Nanobody mutations against DNA polymerase III subunits gamma and tau

The target was DNA polymerase III subunits gamma and tau from Roseivivax marinus, possibly a single domain of the protein.

Target sequence: MEFSVKEDVEGTQNEVFDALGDLEAIERAAMRRGVEISRTDPPGGPGEGSTWAVRFRYRGRMRDAEITLTEYAPPQRMACLAHSGGLDVRTVLDVVALSRTRTRIAADTVLMPRTLSARLLVQSLKLARSSITKRMKARSTEFARDLETRIRRAG

Starting nanobody, numbered sequentially along the chain: QVQLQESGGGLVQAGDSLRLSCAASGRTSSINIMGWFRQAPGKEREFVAASANPNLLLDSVKGRFTISRNNAKNTVYLQMNSLKPEDTAVYYCVAVVLYIDDDIFLFDADFYWGQGTQVTVSS

The predicted pose of the binder on its target:
């Protein structure tokens, strides 16, 4: 099952990529929502091979995930792979310069179920595809607006 | 909470047909998907069918089994034709309730299971 969103933002390719790759800001946002998160970096520091152990409570259940940054190619591309509860999720972020001051963020996500329960979950999500797509677009639009604001404040 | 009740199991000969039914009660308006799993003696529970768009079927039963759902009755049916001894199992109904979070793209599911109905196919 696949999802795609794209958003055009004011900012240079480098500014947008740097904002998207601000790992500490991402971690702080997660912690504000009560997520336990820790990162392990490869030799040489944060980048390709960085891995997060994530743990959080959702609807009364403890959930955990492992997320790996599988590709880190500034200023154009990042990819990650998440493992949780029998479901693998791959996300690719492409950062495309439209002009000197405008940039497109394209996010492509693939859900890859590994267990029978995860297959049943993915089938349930397919029945809700229209609602999920609307929610994803609304969230991505809000994220893009916040990102533009952060870039302007830094500039 | 969702409760599931299966019916329609039994002992049949190879080549016969059976129709399983599973009626849901309780908070049935929240059910996203219904389906069937089976468990043969000494084996893991395996997926058989789910009422979806399109319907999903285990490869080994395609062309022999058909799944349908009556949403007004909150009931799912498994029509099993051309039964074989290897179809012998306890058949379990499942209902899936999906939760999707607006703030983060998070989703969760509750899985509700029936007590099972025995299907035995003699050669």
């Amino acid at each position: 099952m696949e999802f795609s969103v794209k958003e055009d933002v004011e900012g240079t390719q480098n500014e947008v990529f740097d904002a998207l790759g601000d790992l500490e800001a991402i971690e702080r946002a997660a912690m504000r929502r009560g997520v336990e998160i820790s990162r392990t970096d490869p030799p040489g520091g944060p980048g390709e091979g960085s891995t997060w152990a994530v743990r959080f409570r959702y609807r009364g259940r403890m959930r955990d995930a492992e997320i790996t940054l599988t590709e880190y190619a500034p200023p154009q591309r990042m990819a990650c792979l998440a493992h949780s509860g029998g479901l693998d999720v791959r996300t690719v972020l492409d950062v495309v310069a439209l002009s000197r001051t405008r940039t497109r963020i394209a996010a492509d996500t693939v859900l890859m179920p590994r267990t029978l329960s995860a297959r049943l979950l993915v089938q349930s999500l397919k029945l809700a595809r229209s609602s999920i797509t609307k929610r994803m677009k609304a969230r991505s639009t809000e994220f893009a607006r916040d990102l533009e604001t952060r870039i302007r404040r830094a500039g | 909470q969702v409760q599931l009740q299966e019916s329609g199991g039994g002992l049949v000969q190879a080549g016969d047909s059976l129709r399983l039914s599973c009626a849901a009660s309780g908070r049935t308006s929240s059910i996203n998907i219904m389906g069937w799993f089976r468990q043969a003696p000494g084996k893991e529970r395996e997926f058989v069918a789910a009422s979806a768009n399109p319907n999903l079927l285990l490869d080994s039963v395609k062309g022999r089994f058909t799944i349908s759902r009556n949403n007004a009755k909150n009931t799912v049916y498994l029509q099993m034709n051309s039964l074989k001894p290897e179809d012998t199992a306890v058949y379990y109904c499942v209902a899936v309730v999906l939760y999707i979070d607006d703030d983060i793209f998070l989703f969760d599911a509750d899985f509700y299971w029936g007590q099972g109905t025995q299907v035995t196919v003699s050669s």

All structures here were computed rather than measured, so every effect on binding is a prediction.

With F105L + D110E, the binder was predicted to hold the target about as firmly as before. In CDR3, Phe105 had rested on the target's Met136, and leucine lay against Arg135 and Arg139 as well. Asp110 had formed a salt bridge with the target's Arg61, whereas the longer glutamate found no lasting partner. Elsewhere, the binder's Asn32 and Phe47 gained contacts, so gains and losses may have cancelled. The starting nanobody remained the working design.

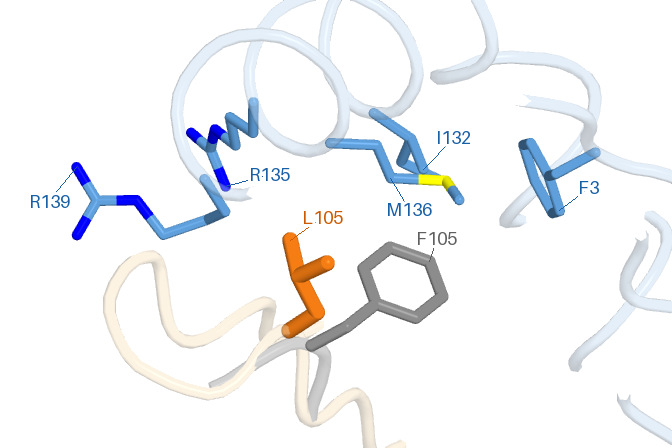
F105L beside the target's Arg135, Met136 and Arg139, with the old side chain gray, the new one orange and target residues blue. Each close-up shows one of several predicted models, with close polar atoms joined by dashes; some don't hold up in repeat predictions, and the text doesn't count them.

The predicted effect of F105G + D110Y on binding was negative. No reliable binding arrangement emerged, and the pair was dropped. Glycine removed the side chain that had covered the target's Met136, and tyrosine removed the charge that had paired with Arg61. Either could have been responsible.

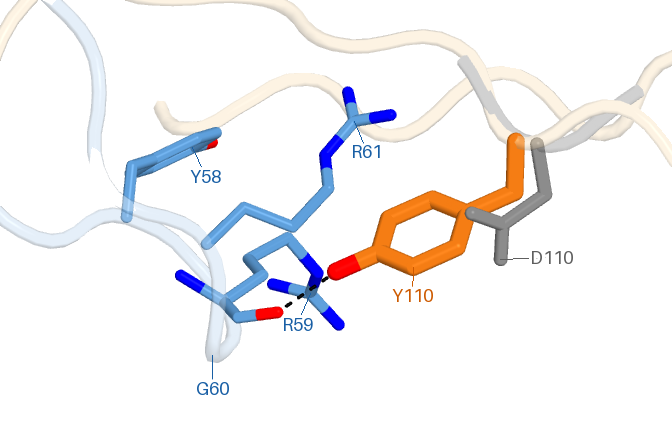
D110Y near the target's Tyr58, Arg59 and Arg61.

In the third trial, I100T + D110G, predicted binding deteriorated, and the binder could not be placed with confidence. Its Ile100 had packed against the target's helical Ile132 and Arg135, with a backbone hydrogen bond to the latter. The smaller, polar threonine plausibly suited that patch less well, but glycine also took away the Asp110 salt bridge. Neither mutation was kept.

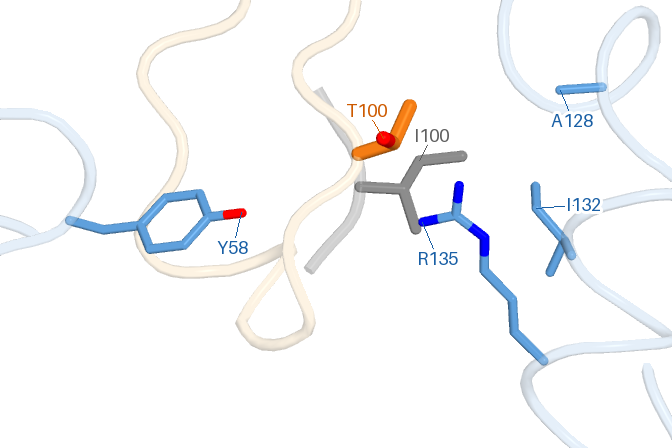
I100T laid onto the earlier design's pose, near the target's Tyr58, Ile132 and Arg135.

Binding after A109D + F111L was predicted to be weaker, again with no dependable model of the complex. In CDR3, Ala109 had only grazed the target's Arg61 and Leu121, while Phe111 had covered Ser117 and Leu120. Placing a charge beside Leu121 or shrinking the side chain over Leu120 could each have been costly. The pair was discarded.

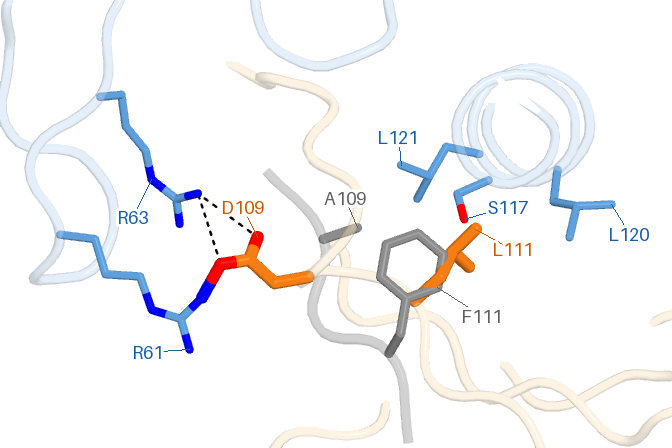
A109D + F111L near the target's Arg61, Ser117, Leu120 and Leu121.

With D103E, the modelled binder held the target about as firmly. Both aspartate and glutamate at this CDR3 position made a backbone hydrogen bond to the target's Arg139, a contact apparently indifferent to side-chain length. Asp103 stayed.

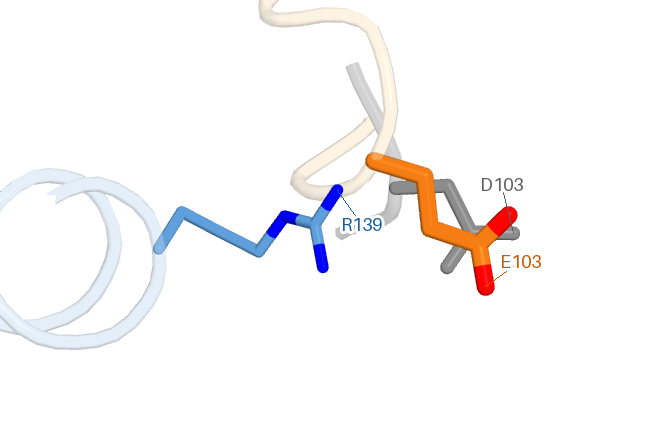
D103E beside the target's Arg139.

The predicted effect of A109L was strongly positive. Where alanine had scarcely reached the target, leucine packed against its helical Leu120 and Leu121, probably burying hydrophobic surface that had been poorly covered. The surrounding interface shifted too. The binder's Phe47 met Leu116, Ala52 met Gln123, and Asp101 hydrogen-bonded to Tyr58. The binder also lost Ile33's packing on Leu127, Asp108's packing on Tyr58 and Ile100's backbone bond to Arg135. This variant became the working design.

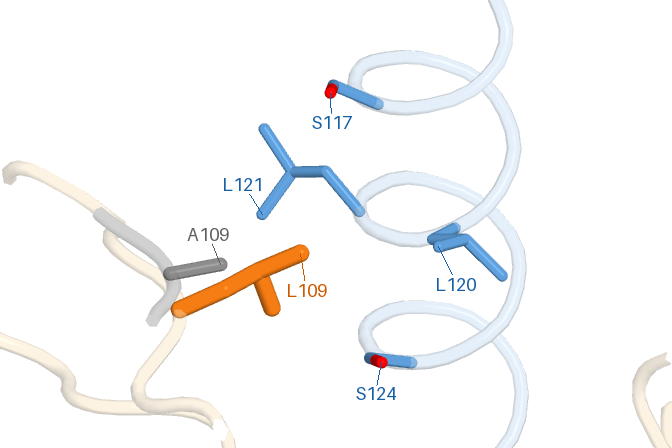
A109L beside the target's Ser117, Leu120, Leu121 and Ser124.

Under D110E alone, computed binding fell below that of the working design. The binder's Asp110 had by now paired with Arg59, in a target loop, and glutamate again formed no stable contact. Despite some new packing nearby, the binder also lost the hydrogen bonds from Asp101 to Tyr58 and from Asp103 to Arg139, along with Ile104's contact with Arg33. Since the charge was unchanged, reach seemed to matter. The same mutation had passed without a net cost in the first trial, but with F105L and a different working design. Asp110 was retained.

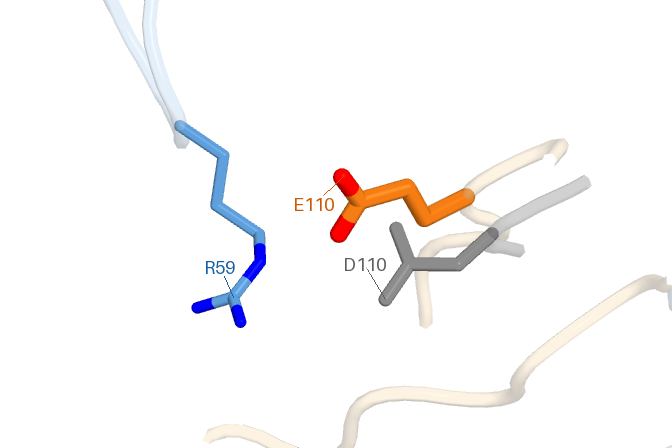
D110E near the target's Arg59.

Binding after P54E + L56M was predicted to be stronger. Both CDR2 residues had been at the margin of contact, Pro54 near the target's Gln123 and Leu56 near Arg119 and Leu120. Glu54 made a backbone hydrogen bond to Gln123, Met56 packed on Arg119 and Leu120, and the binder's Asn53 settled against Lys126 and Leu127. Replacing proline may have freed the backbone, and flexible methionine may have fitted the helix more closely. Their contributions could not be separated, and both were carried forward.

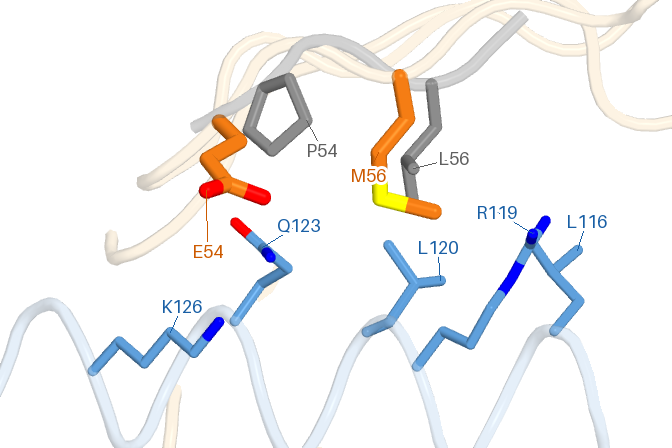
P54E + L56M along the target's Arg119, Leu120, Gln123 and Lys126.

With N53Y, the binder was predicted to grip the target more firmly. Tyrosine kept the same partners as asparagine in CDR2, making a backbone hydrogen bond to the target's Gln123 and packing on Lys126 and Leu127. The ring probably covered the leucine and the lysine's aliphatic stem more fully. The binder's Met56 also gained contact with Gln123, and Tyr53 joined the working design.

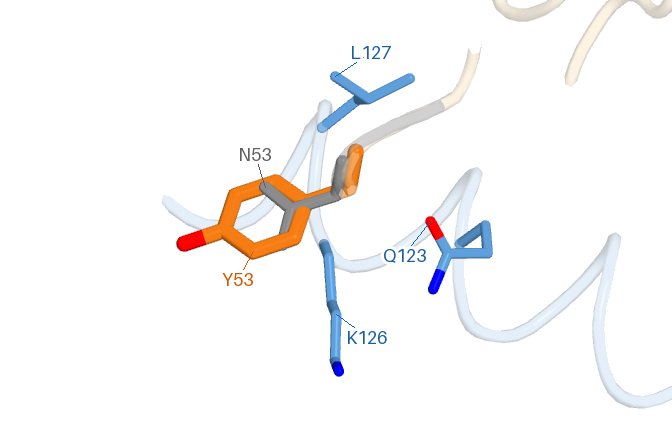
N53Y beside the target's Gln123, Lys126 and Leu127.

The computed effect of N32Y + V96I was about neutral. In CDR1, Asn32 had hydrogen-bonded to the target's Ser124 and packed on it and Leu127. Tyrosine gave up Ser124 and lay on Leu127 and Ala128. In CDR3, Val96 had just brushed Ser124, whereas isoleucine reached Leu120. New packing may have offset the lost hydrogen bond, and neither mutation was adopted.

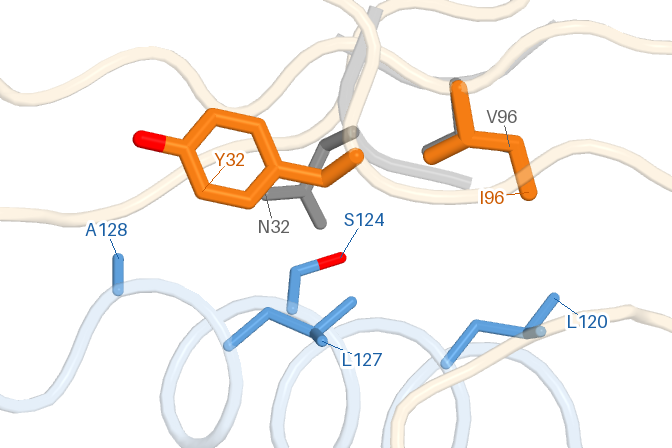
N32Y + V96I near the target's Leu120, Ser124, Leu127 and Ala128.

For A50L + D108Y, predicted binding deteriorated relative to the working design. Leucine at CDR2 position 50 made no more than alanine's glancing contact with the target's Leu120. In CDR3, Asp108 had formed salt bridges with the target's Arg59, Arg61 and Arg63, which tyrosine exchanged for packing on Tyr58 and Arg59 and a hydrogen bond to Arg59. Among other shifts, the binder's Phe37, Met56 and Tyr99 each lost packing. Removing an acid from the arginine cluster was the likelier cause, though it was not tested alone. Both mutations were rejected.

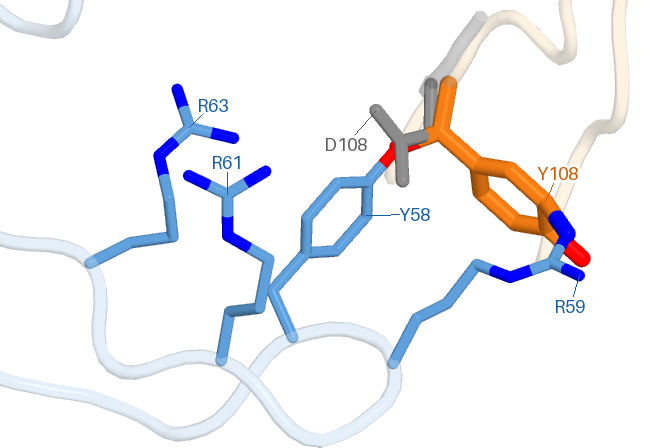
D108Y among the target's Tyr58, Arg59, Arg61 and Arg63.

Binding after D103E, tried again in the updated working design, was predicted to be much the same. The backbone hydrogen bond to the target's Arg139 persisted, and the binder's Asp108 lost its salt bridge to Arg61 without evident cost. The mutation was again left out.

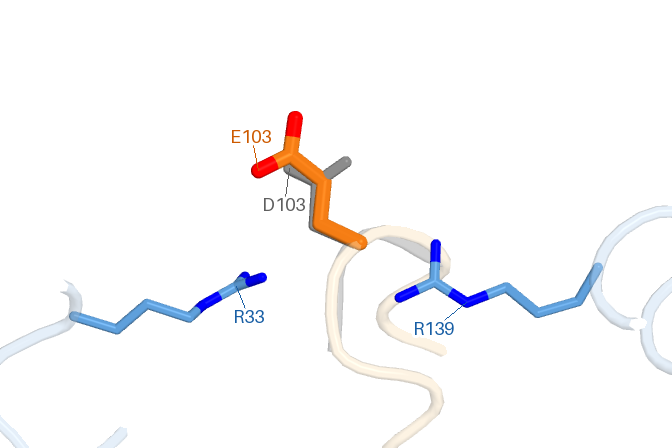
D103E near the target's Arg33 and Arg139.

With F105L alone, the binder's predicted hold was about as firm as before. By this stage Phe105 packed on the target's Arg135, Met136 and Arg139, and leucine did likewise. The site appeared to accept an aliphatic side chain as readily as an aromatic one. The working design was unchanged.

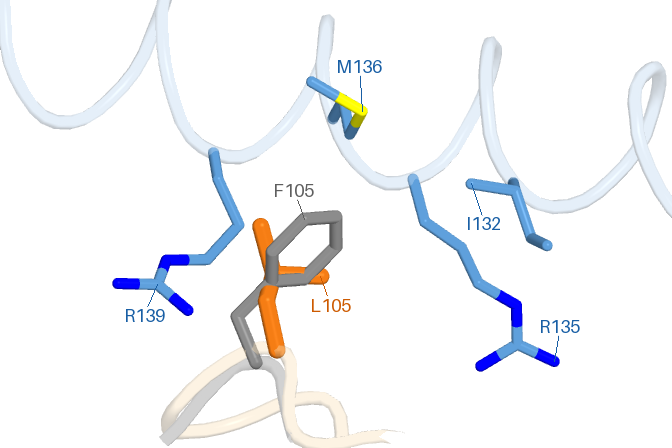
F105L beside the target's Ile132, Arg135, Met136 and Arg139.

The predicted effect of N32T + F105L was also close to neutral. Threonine preserved Asn32's hydrogen bond and packing with the target's Ser124 but lost Leu127, while Leu105 kept phenylalanine's partners. A different small polar residue thus seemed adequate at position 32. The pair was not kept.

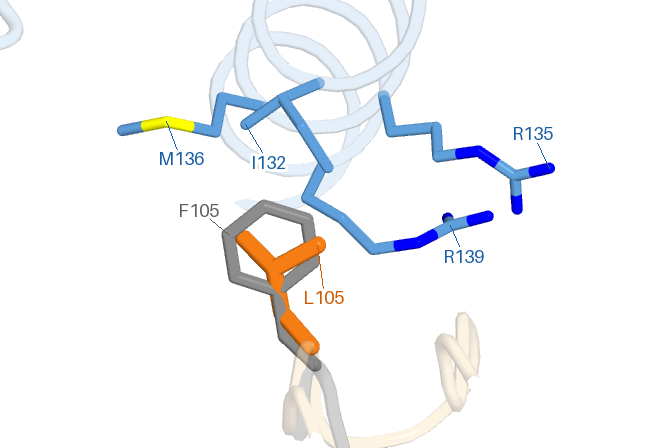
F105L, from the pair with N32T, beside the target's Arg135, Met136 and Arg139.

In the trial of A52W + F107V, predicted binding fell sharply, and no trustworthy placement of the binder was found. Ala52 in CDR2 had sat against the target's Gln123, where tryptophan may have been too bulky. Phe107 in CDR3 had packed on Leu125 and Ile132, which valine might have covered poorly. The damage could not be assigned to either, and both were discarded.

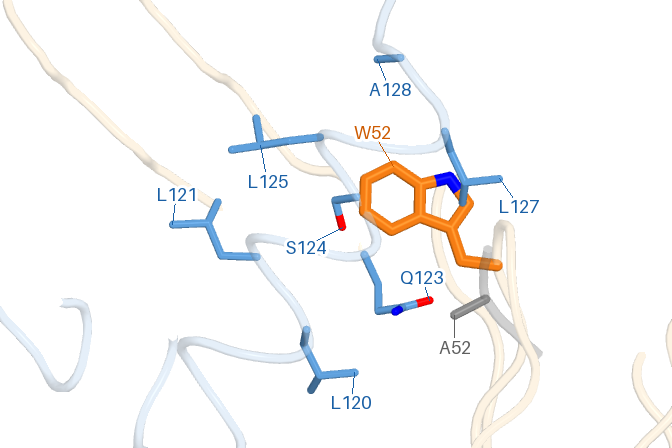
A52W laid onto the earlier design's pose, near the target's Leu120, Gln123, Ser124 and Leu127.

Binding after F105L + F107P was predicted to be stronger. Leu105 again matched phenylalanine's contacts, while Pro107 kept the target's Leu125 and exchanged Ile132 for Leu121. The binder's Leu106 gained packing on Phe56 and a backbone hydrogen bond to Tyr58, and Ile100 recovered its backbone bond to Arg135. Losses included Asp101's hydrogen bond to Tyr58, Ile104's packing on that residue and Asp108's salt bridge to Arg61. Because F105L alone had been neutral in this same working design, proline probably drove the gain, perhaps by shaping CDR3 to fit. A large side chain at 107 was evidently not essential. Both mutations were kept.

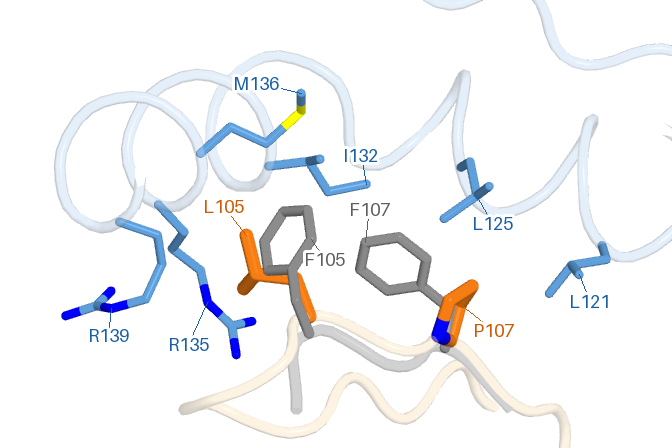
F105L + F107P near the target's Leu121, Leu125, Ile132, Arg135, Met136 and Arg139.

This last working design was the best overall, carrying N53Y + P54E + L56M + F105L + F107P + A109L. It was predicted to bind far better than the starting nanobody, with a confidently modelled interface.

Final sequence: QVQLQESGGGLVQAGDSLRLSCAASGRTSSINIMGWFRQAPGKEREFVAASAYENMLLDSVKGRFTISRNNAKNTVYLQMNSLKPEDTAVYYCVAVVLYIDDDILLPDLDFYWGQGTQVTVSS

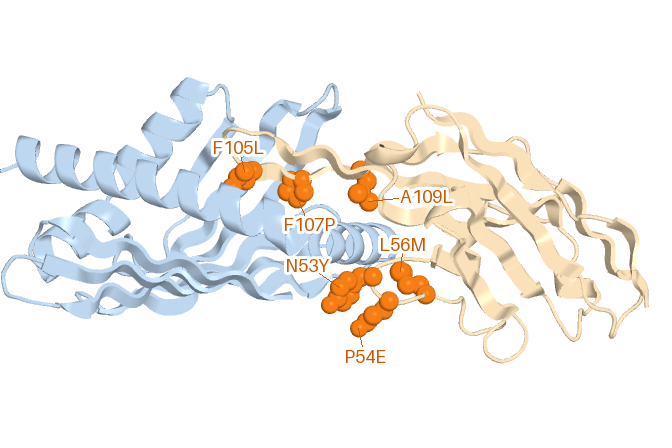
The whole final complex, with the target pale blue, the binder pale orange and side chains that differ from the start as orange spheres.

Overall, the predictions favored close hydrophobic coverage of the target's helical surface from Leu116 to Leu127. Binder Leu109 on Leu120 and Leu121 gave the largest gain, and Pro107, Phe111, Leu98 and the framework's Phe37 and Phe47 completed that patch. In CDR2, the predictions favored aromatic Tyr53 over the target's Lys126 and Leu127, together with the Glu54 and Met56 pair around Gln123. Further along, binder Ile100 and either leucine or phenylalanine at 105 covered the target's Ile132, Arg135 and Met136, while Leu106 lay on Phe56 and Tyr58.

The target's arginines were best met by acidic binder residues, with Asp108 facing Arg59 and Arg63, Asp110 facing Arg59, and Asp102 facing Arg135. Binder position 103 accepted either acid, and position 32 tolerated some variety. The clearest mutation to avoid was lengthening Asp110 to glutamate once Leu109 was in place. On the weaker evidence of paired mutations, the predictions also disfavored removing the charge at 108 or 110, placing an acid at 109, putting a bulky residue at 52, using glycine at 105 or valine at 107, and shrinking Ile100 or Phe111.